# Designing a minibinder against a Limosilactobacillus STAS-like domain-containing protein

The target is a STAS-like domain-containing protein from Limosilactobacillus.

Target sequence: MKKIIVKDLIKSDSATSPEKAEPLYNALVESVNNEEKVSVDFSNLVTITTAFFNSSIGKLYSTYSADTLNKFIKLDGKTLTTLQFDKLKLVMQNAKSKLSENDIQEEID

Starting binder: MTKEELREYVIKEAKEYDPEIYEKNRKEFEDIINDVLANYPEIDLEAAIQMILSELGEVKEAAKKELEAAQ

All structures here are computer models, and every effect on binding is predicted from them, not measured.

## Trial 1: Y40F/E55L

The binder's loop residue Tyr40 hydrogen-bonds to target Asn54 and lies against Leu90 and Asn94. Glu55, on binder helix 3, rests on target Thr49, hydrogen-bonds to Thr50's side chain and backbone, and forms a salt bridge with Lys87. If Y40F/E55L is introduced, predicted binding weakens sharply, and no reliable complex emerges. Both swaps remove polar groups, and leucine seems ill suited to this threonine and lysine patch, but neither is tested alone.

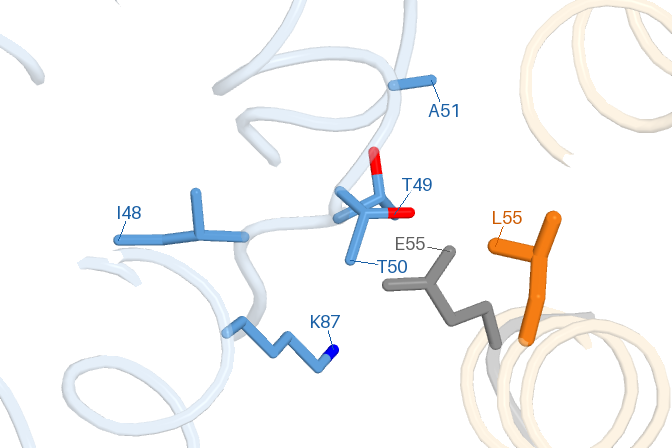
E55L laid onto the parent's pose near target Thr49, Thr50 and Lys87, with the old side chain gray, the new one orange and target residues blue. Each close-up shows one of several predicted models, with close polar atoms joined by dashes; the text counts only contacts that most of the models share.

## Trial 2: D35H/M51H/E55A

Besides Glu55, this changes Asp35 on binder helix 2, which contacts target Ala51 and hydrogen-bonds to Asn54, and binder Met51, which grazes target Thr50 and Leu90. The predicted result is a large setback, with placement uncertain. Alanine cannot make Glu55's polar bonds, though the histidines may also contribute.

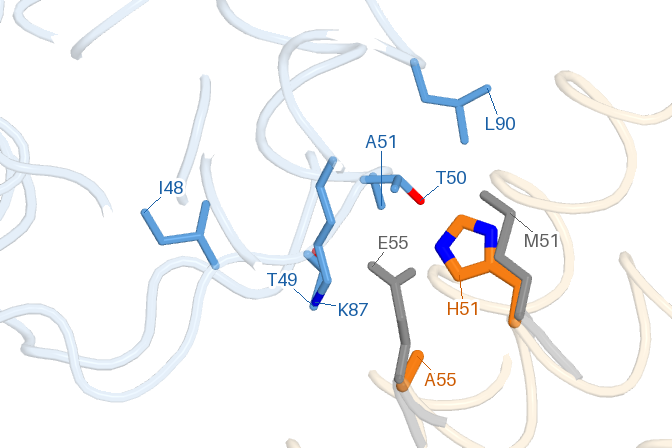
E55A and M51H laid onto the parent's pose near target Thr50, Lys87 and Leu90.

## Trial 3: E66R

Glu66, on binder helix 3, sits close to the similarly negative target Asp13. With E66R in place, predicted binding rises, and this design becomes the parent. Arg66 forms a salt bridge with target Asp13 and hydrogen-bonds to Ser14, so turning repulsion into attraction likely explains the gain. Elsewhere, binder Asp35 gains a hydrogen bond to the target Ala51 backbone, while binder Glu58 loses one to target Thr47.

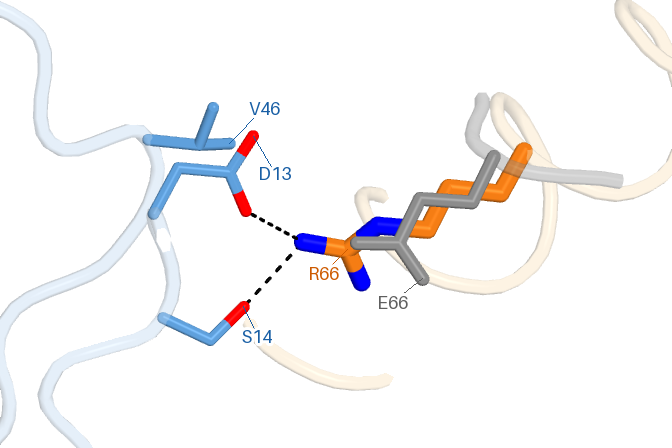
E66R near target Asp13 and Ser14, with the old binder laid onto the new pose.

## Trial 4: E28R/D31I/E58R

Binder Glu28 hydrogen-bonds to target Thr16, binder Asp31 lies against target Ser17 and Pro18 near the acidic Glu19, and binder Glu58 pairs with target Lys87. If these three swaps are made, predicted binding weakens greatly, and the model cannot settle the complex. Arg58 would put a positive charge beside Lys87, a plausible but unisolated cause.

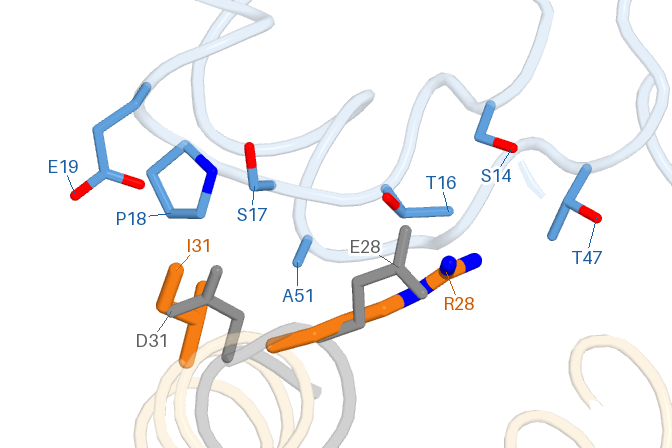
D31I and E28R laid onto the parent's pose near target Thr16, Pro18 and Glu19.

## Trial 5: E58Y/R66L

Binder Glu58 and Arg66 form salt bridges with target Lys87 and Asp13, respectively. In summary, E58Y/R66L is a major predicted setback, without a trustworthy pose. Neither replacement is charged, so the loss of either pairing could be responsible.

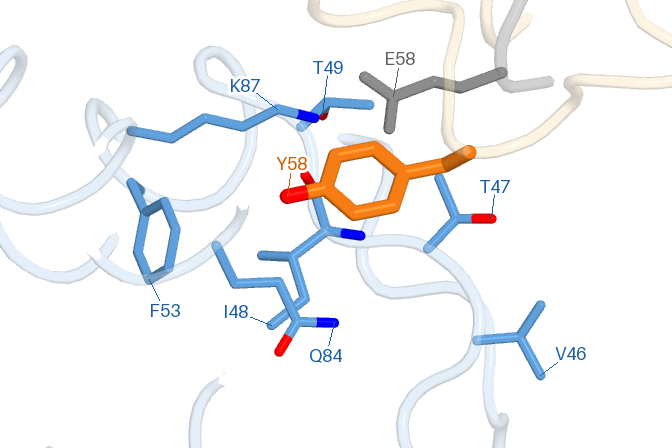
E58Y laid onto the parent's pose near target Thr47, Gln84 and Lys87.

## Trial 6: N39R/E58M

Asn39, on binder helix 2, contacts target Asn54 and hydrogen-bonds to Lys98, while binder Glu58 pairs with target Lys87. With N39R/E58M in place, predicted binding falls steeply, and docking is uncertain. Methionine cannot keep the salt bridge, and Arg39 may repel Lys98.

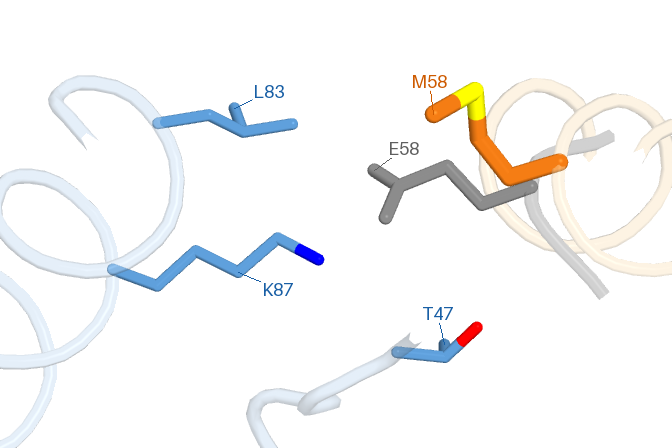
E58M laid onto the parent's pose near target Leu83 and Lys87.

## Trial 7: Y40D

In this parent, the ring of binder Tyr40 lies against target Leu90 and Asn94. If Y40D is introduced, predicted binding becomes much weaker, with no dependable pose. This lone swap shows that the position matters, probably because a short, charged side chain cannot cover Leu90 as the ring does.

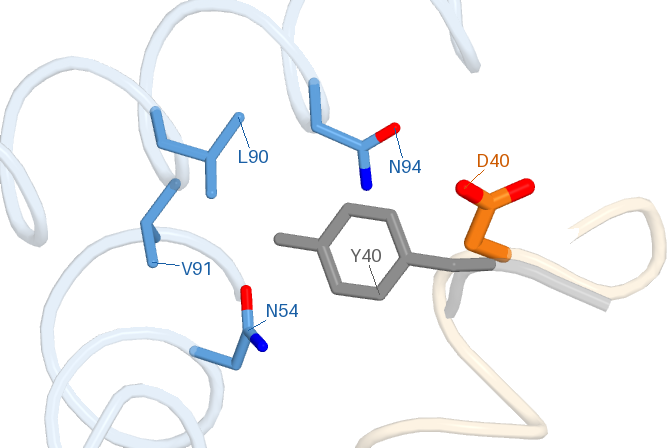
Y40D laid onto the parent's pose near target Leu90 and Asn94.

## Trial 8: E55D/R66H

Binder Glu55 engages target Thr49, Thr50 and Lys87, and binder Arg66 engages target Asp13 and Ser14. The prediction for this pair is a large setback, with no convincing placement. Aspartate keeps the charge on a shorter side chain, whereas histidine is shorter than arginine and mostly neutral. This trial cannot separate their effects.

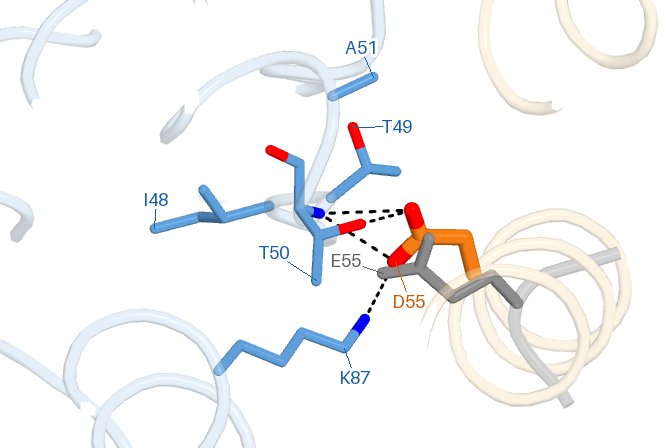
E55D near target Thr49, Thr50 and Lys87.

## Trial 9: P19L/M51L

Pro19, on binder helix 2, has no lasting contact with the target, while binder Met51 now rests on target Leu90. With P19L/M51L in place, predicted binding rises, and both swaps carry forward. Leu19 makes no lasting contact either, and Leu51 only brushes target Thr50 and Leu90. The contacts do not explain the gain, which may arise within the binder's own fold.

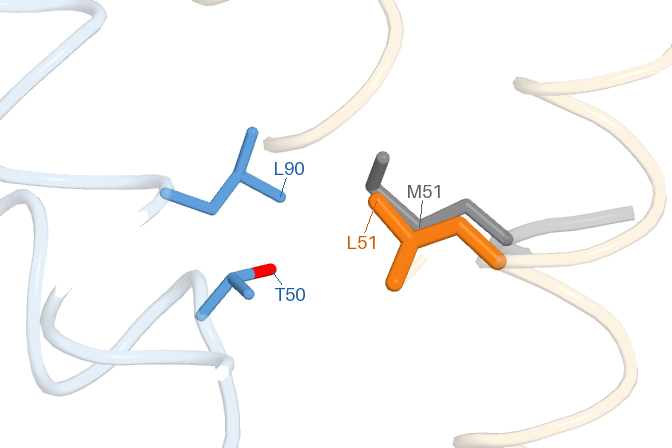
M51L near target Thr50 and Leu90.

## Trial 10: D35N/K60S

Binder Asp35 lies against target Ala51 and Asn54, hydrogen-bonding to both, the former through its backbone. Lys60, on binder helix 3, has no regular target partner. If D35N/K60S is introduced, predicted binding improves, giving a new parent. Asn35 stays against Ala51 and hydrogen-bonds to target Thr50, while Ser60 finds no steady partner. A neutral amide may suit this uncharged patch because it is easier to bury, though Ser60 could help indirectly.

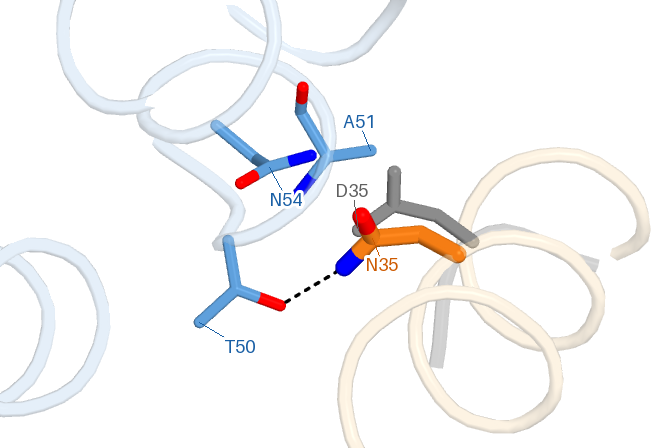
D35N near target Thr50, Ala51 and Asn54.

## Trial 11: E58F

Binder Glu58 still forms its salt bridge with target Lys87. E58F amounts to a severe predicted setback, and the binder cannot be placed reliably. Arginine, tyrosine and methionine all appeared here in much weaker combinations, and this single swap strengthens the inference that Lys87 wants a negative partner at position 58.

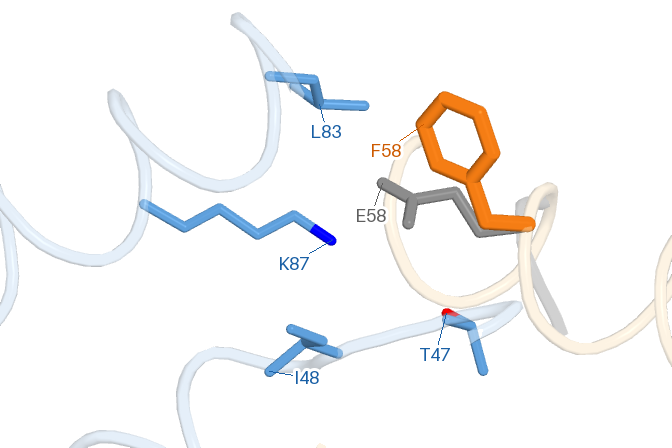
E58F near target Leu83 and Lys87.

## Trial 12: I43E/I49K/E55D

Binder Ile43, in a loop, and Ile49, on helix 3, make no sustained target contact, whereas binder Glu55 engages target Thr49, Thr50 and Lys87. With all three swaps in place, predicted binding rises, and they pass into the parent.

Asp55 keeps the Thr50 hydrogen bonds and the Lys87 salt bridge, while Glu43 and Lys49 stay out of the interface. Helix 2 adjusts: binder Ile32 trades target Thr49 for Thr16 and Ala51, and binder Asn35 gives up its Thr50 bond and replaces binder Asp31 against target Pro18. No single swap can be credited. Aspartate evidently can serve at 55, so the loss in trial 8 may reflect His66 or the different background.

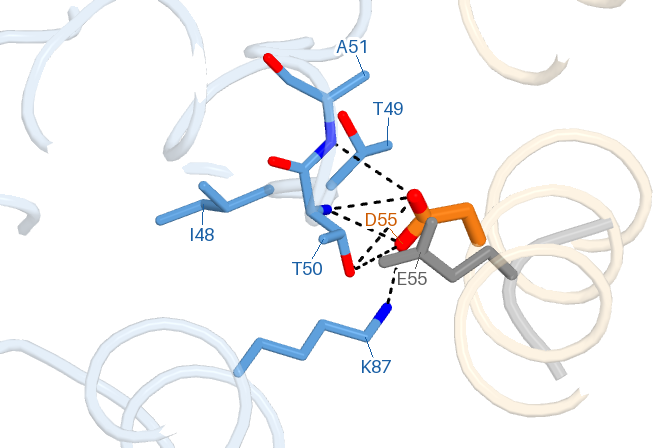
E55D near target Thr49, Thr50 and Lys87.

## Trial 13: N35H/S54T

Binder Asn35 now lies against target Pro18 and Ala51 and hydrogen-bonds to Asn54 and Ser55. Binder Ser54 hydrogen-bonds to target Lys87. If N35H/S54T is introduced, predicted binding weakens greatly. His35 keeps the Asn54 bond but not the one to Ser55, and Thr54 hardly reaches Lys87. Binder Val36 leaves target Thr50, and binder Asn39 loses its backbone bond to target Asn94 while gaining a hydrogen bond to Asn54. The extra bulk may disturb a close fit.

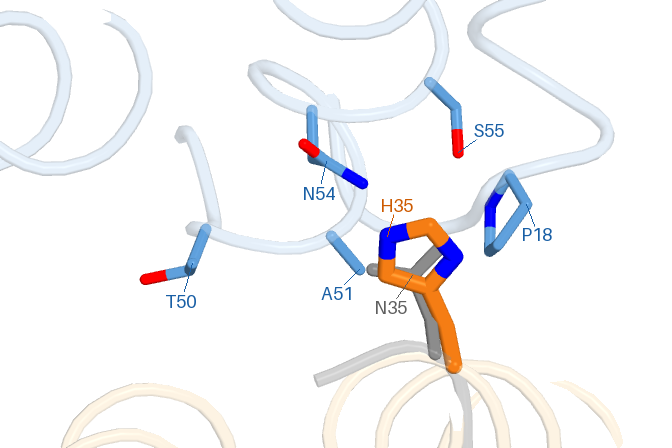
N35H near target Pro18, Ala51, Asn54 and Ser55.

## Trial 14: V36L/N39L/A62S

Binder Val36 sits against target Thr50 and Ala51. Binder Asn39 contacts target Asn54 and makes backbone hydrogen bonds with Asn94 and Lys98, while binder Ala62 grazes target Val46 and Thr47. The predicted outcome is a large setback. Leu36 keeps the same neighbours, Leu39 touches Asn54 and Asn94 without those bonds, and Ser62 remains marginal. Binder Ser54 also loses its bond to target Lys87, and contacts with target Thr16 and Leu83 are lost, suggesting that the leucines shift the whole interface.

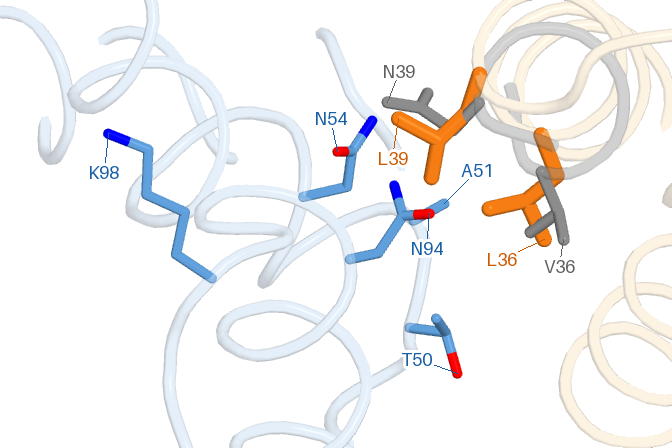
N39L and V36L near target Thr50, Ala51, Asn54 and Asn94.

## Trial 15: E28Q/N35M/Y40L

Binder Glu28 hydrogen-bonds to target Thr16, binder Asn35 to target Asn54 and Ser55, and binder Tyr40 rests on target Asn94. With these swaps in place, predicted binding falls sharply. Gln28 merely brushes target Ala51, Met35 moves to Thr50, Leu90 and Asn94, and Leu40 meets Leu90. Binder Lys27 loses its salt bridge with target Glu19, and binder Ile32 leaves Thr16 and Ala51. Helix 2 appears to slide, and the new packing apparently cannot repay the lost polar bonds.

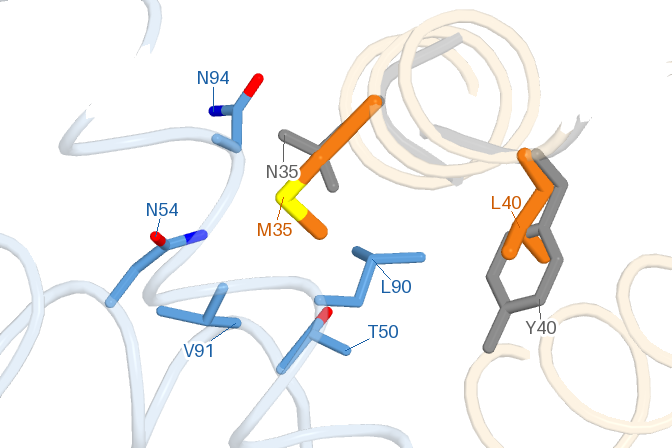
N35M and Y40L near target Thr50, Leu90 and Asn94, with the old binder laid onto the new pose.

## Trial 16: E28R/Y40E

In the parent, binder Glu28 bonds to target Thr16 and binder Tyr40 lies on target Asn94. If E28R/Y40E is introduced, predicted binding is far weaker, and the pose is unresolved. An acid in place of the ring echoes Y40D, but Arg28 may also disrupt the Thr16 contact.

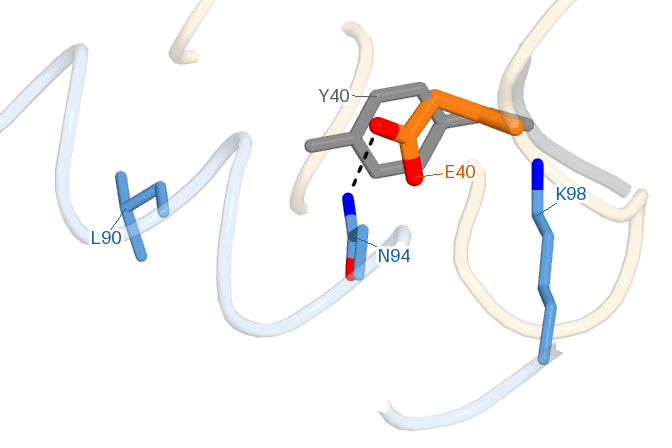
Y40E near target Leu90, Asn94 and Lys98.

## Trial 17: I32V/R66Q

Binder Ile32 lies against target Thr16 and Ala51, and binder Arg66, by now without its salt bridge, hydrogen-bonds to target Ser14. In summary, I32V/R66Q is a large predicted setback. Val32 reaches only Ala51, and Gln66 scarcely meets Ser14. Binder Glu28 and Glu58 also lose their packing against target Thr16 and Leu83, respectively. Both replacements are shorter, so lost reach at either site may be the cause.

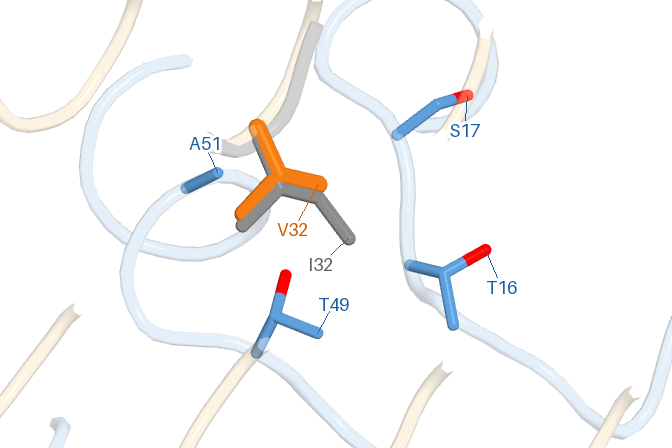
I32V near target Thr16 and Ala51.

## The best design

The best design comes from trial 12 and carries P19L/D35N/I43E/I49K/M51L/E55D/K60S/E66R. Its predicted binding is far better than the starting binder's, and its interface is modelled with confidence.

Final binder: MTKEELREYVIKEAKEYDLEIYEKNRKEFEDIINNVLANYPEEDLEAAKQLILSDLGEVSEAAKKRLEAAQ

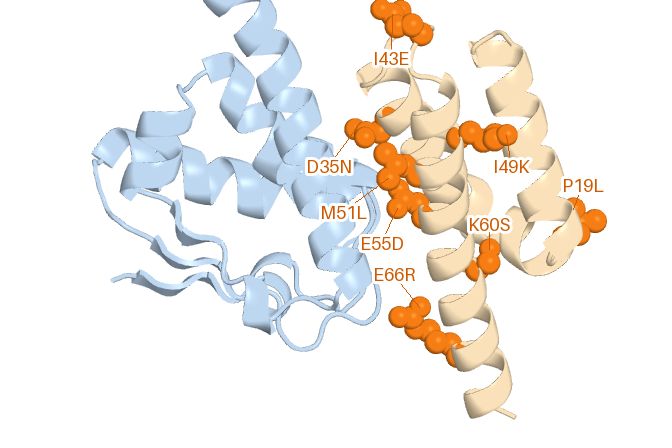
The final complex, with the target pale blue, the binder pale orange and side chains that differ from the start as orange spheres.

## What this target wants

On binder helix 3, the predictions favor acids at 55 and 58 facing target Lys87, with Asp55 also bonding to target Thr50 and binder Ser54 adding a hydrogen bond to Lys87. They favor arginine at 66, beside target Asp13 and Ser14. Binder Leu51 and Val59 supply packing against target Thr50 and Thr16.

Along helix 2, the favored binder offers Lys27 to target Glu19, Glu28 to Thr16, Ile32 and Val36 around Ala51, a compact amide at 35 for Asn54 and Ser55, and Asn39 near Asn94 and Lys98. The following loop keeps Tyr40 against target Asn94.

Single swaps argue most clearly against an acid at binder position 40 or 66 and against phenylalanine at 58. Combined swaps suggest, less firmly, avoiding nonpolar residues at 55, bulkier ones at 35, 36, 39 and 54, shorter ones at 32 and 66, and arginine at 28 or 58. Overall, the predictions favor matched charges and closely fitted hydrogen bonds over added hydrophobic bulk.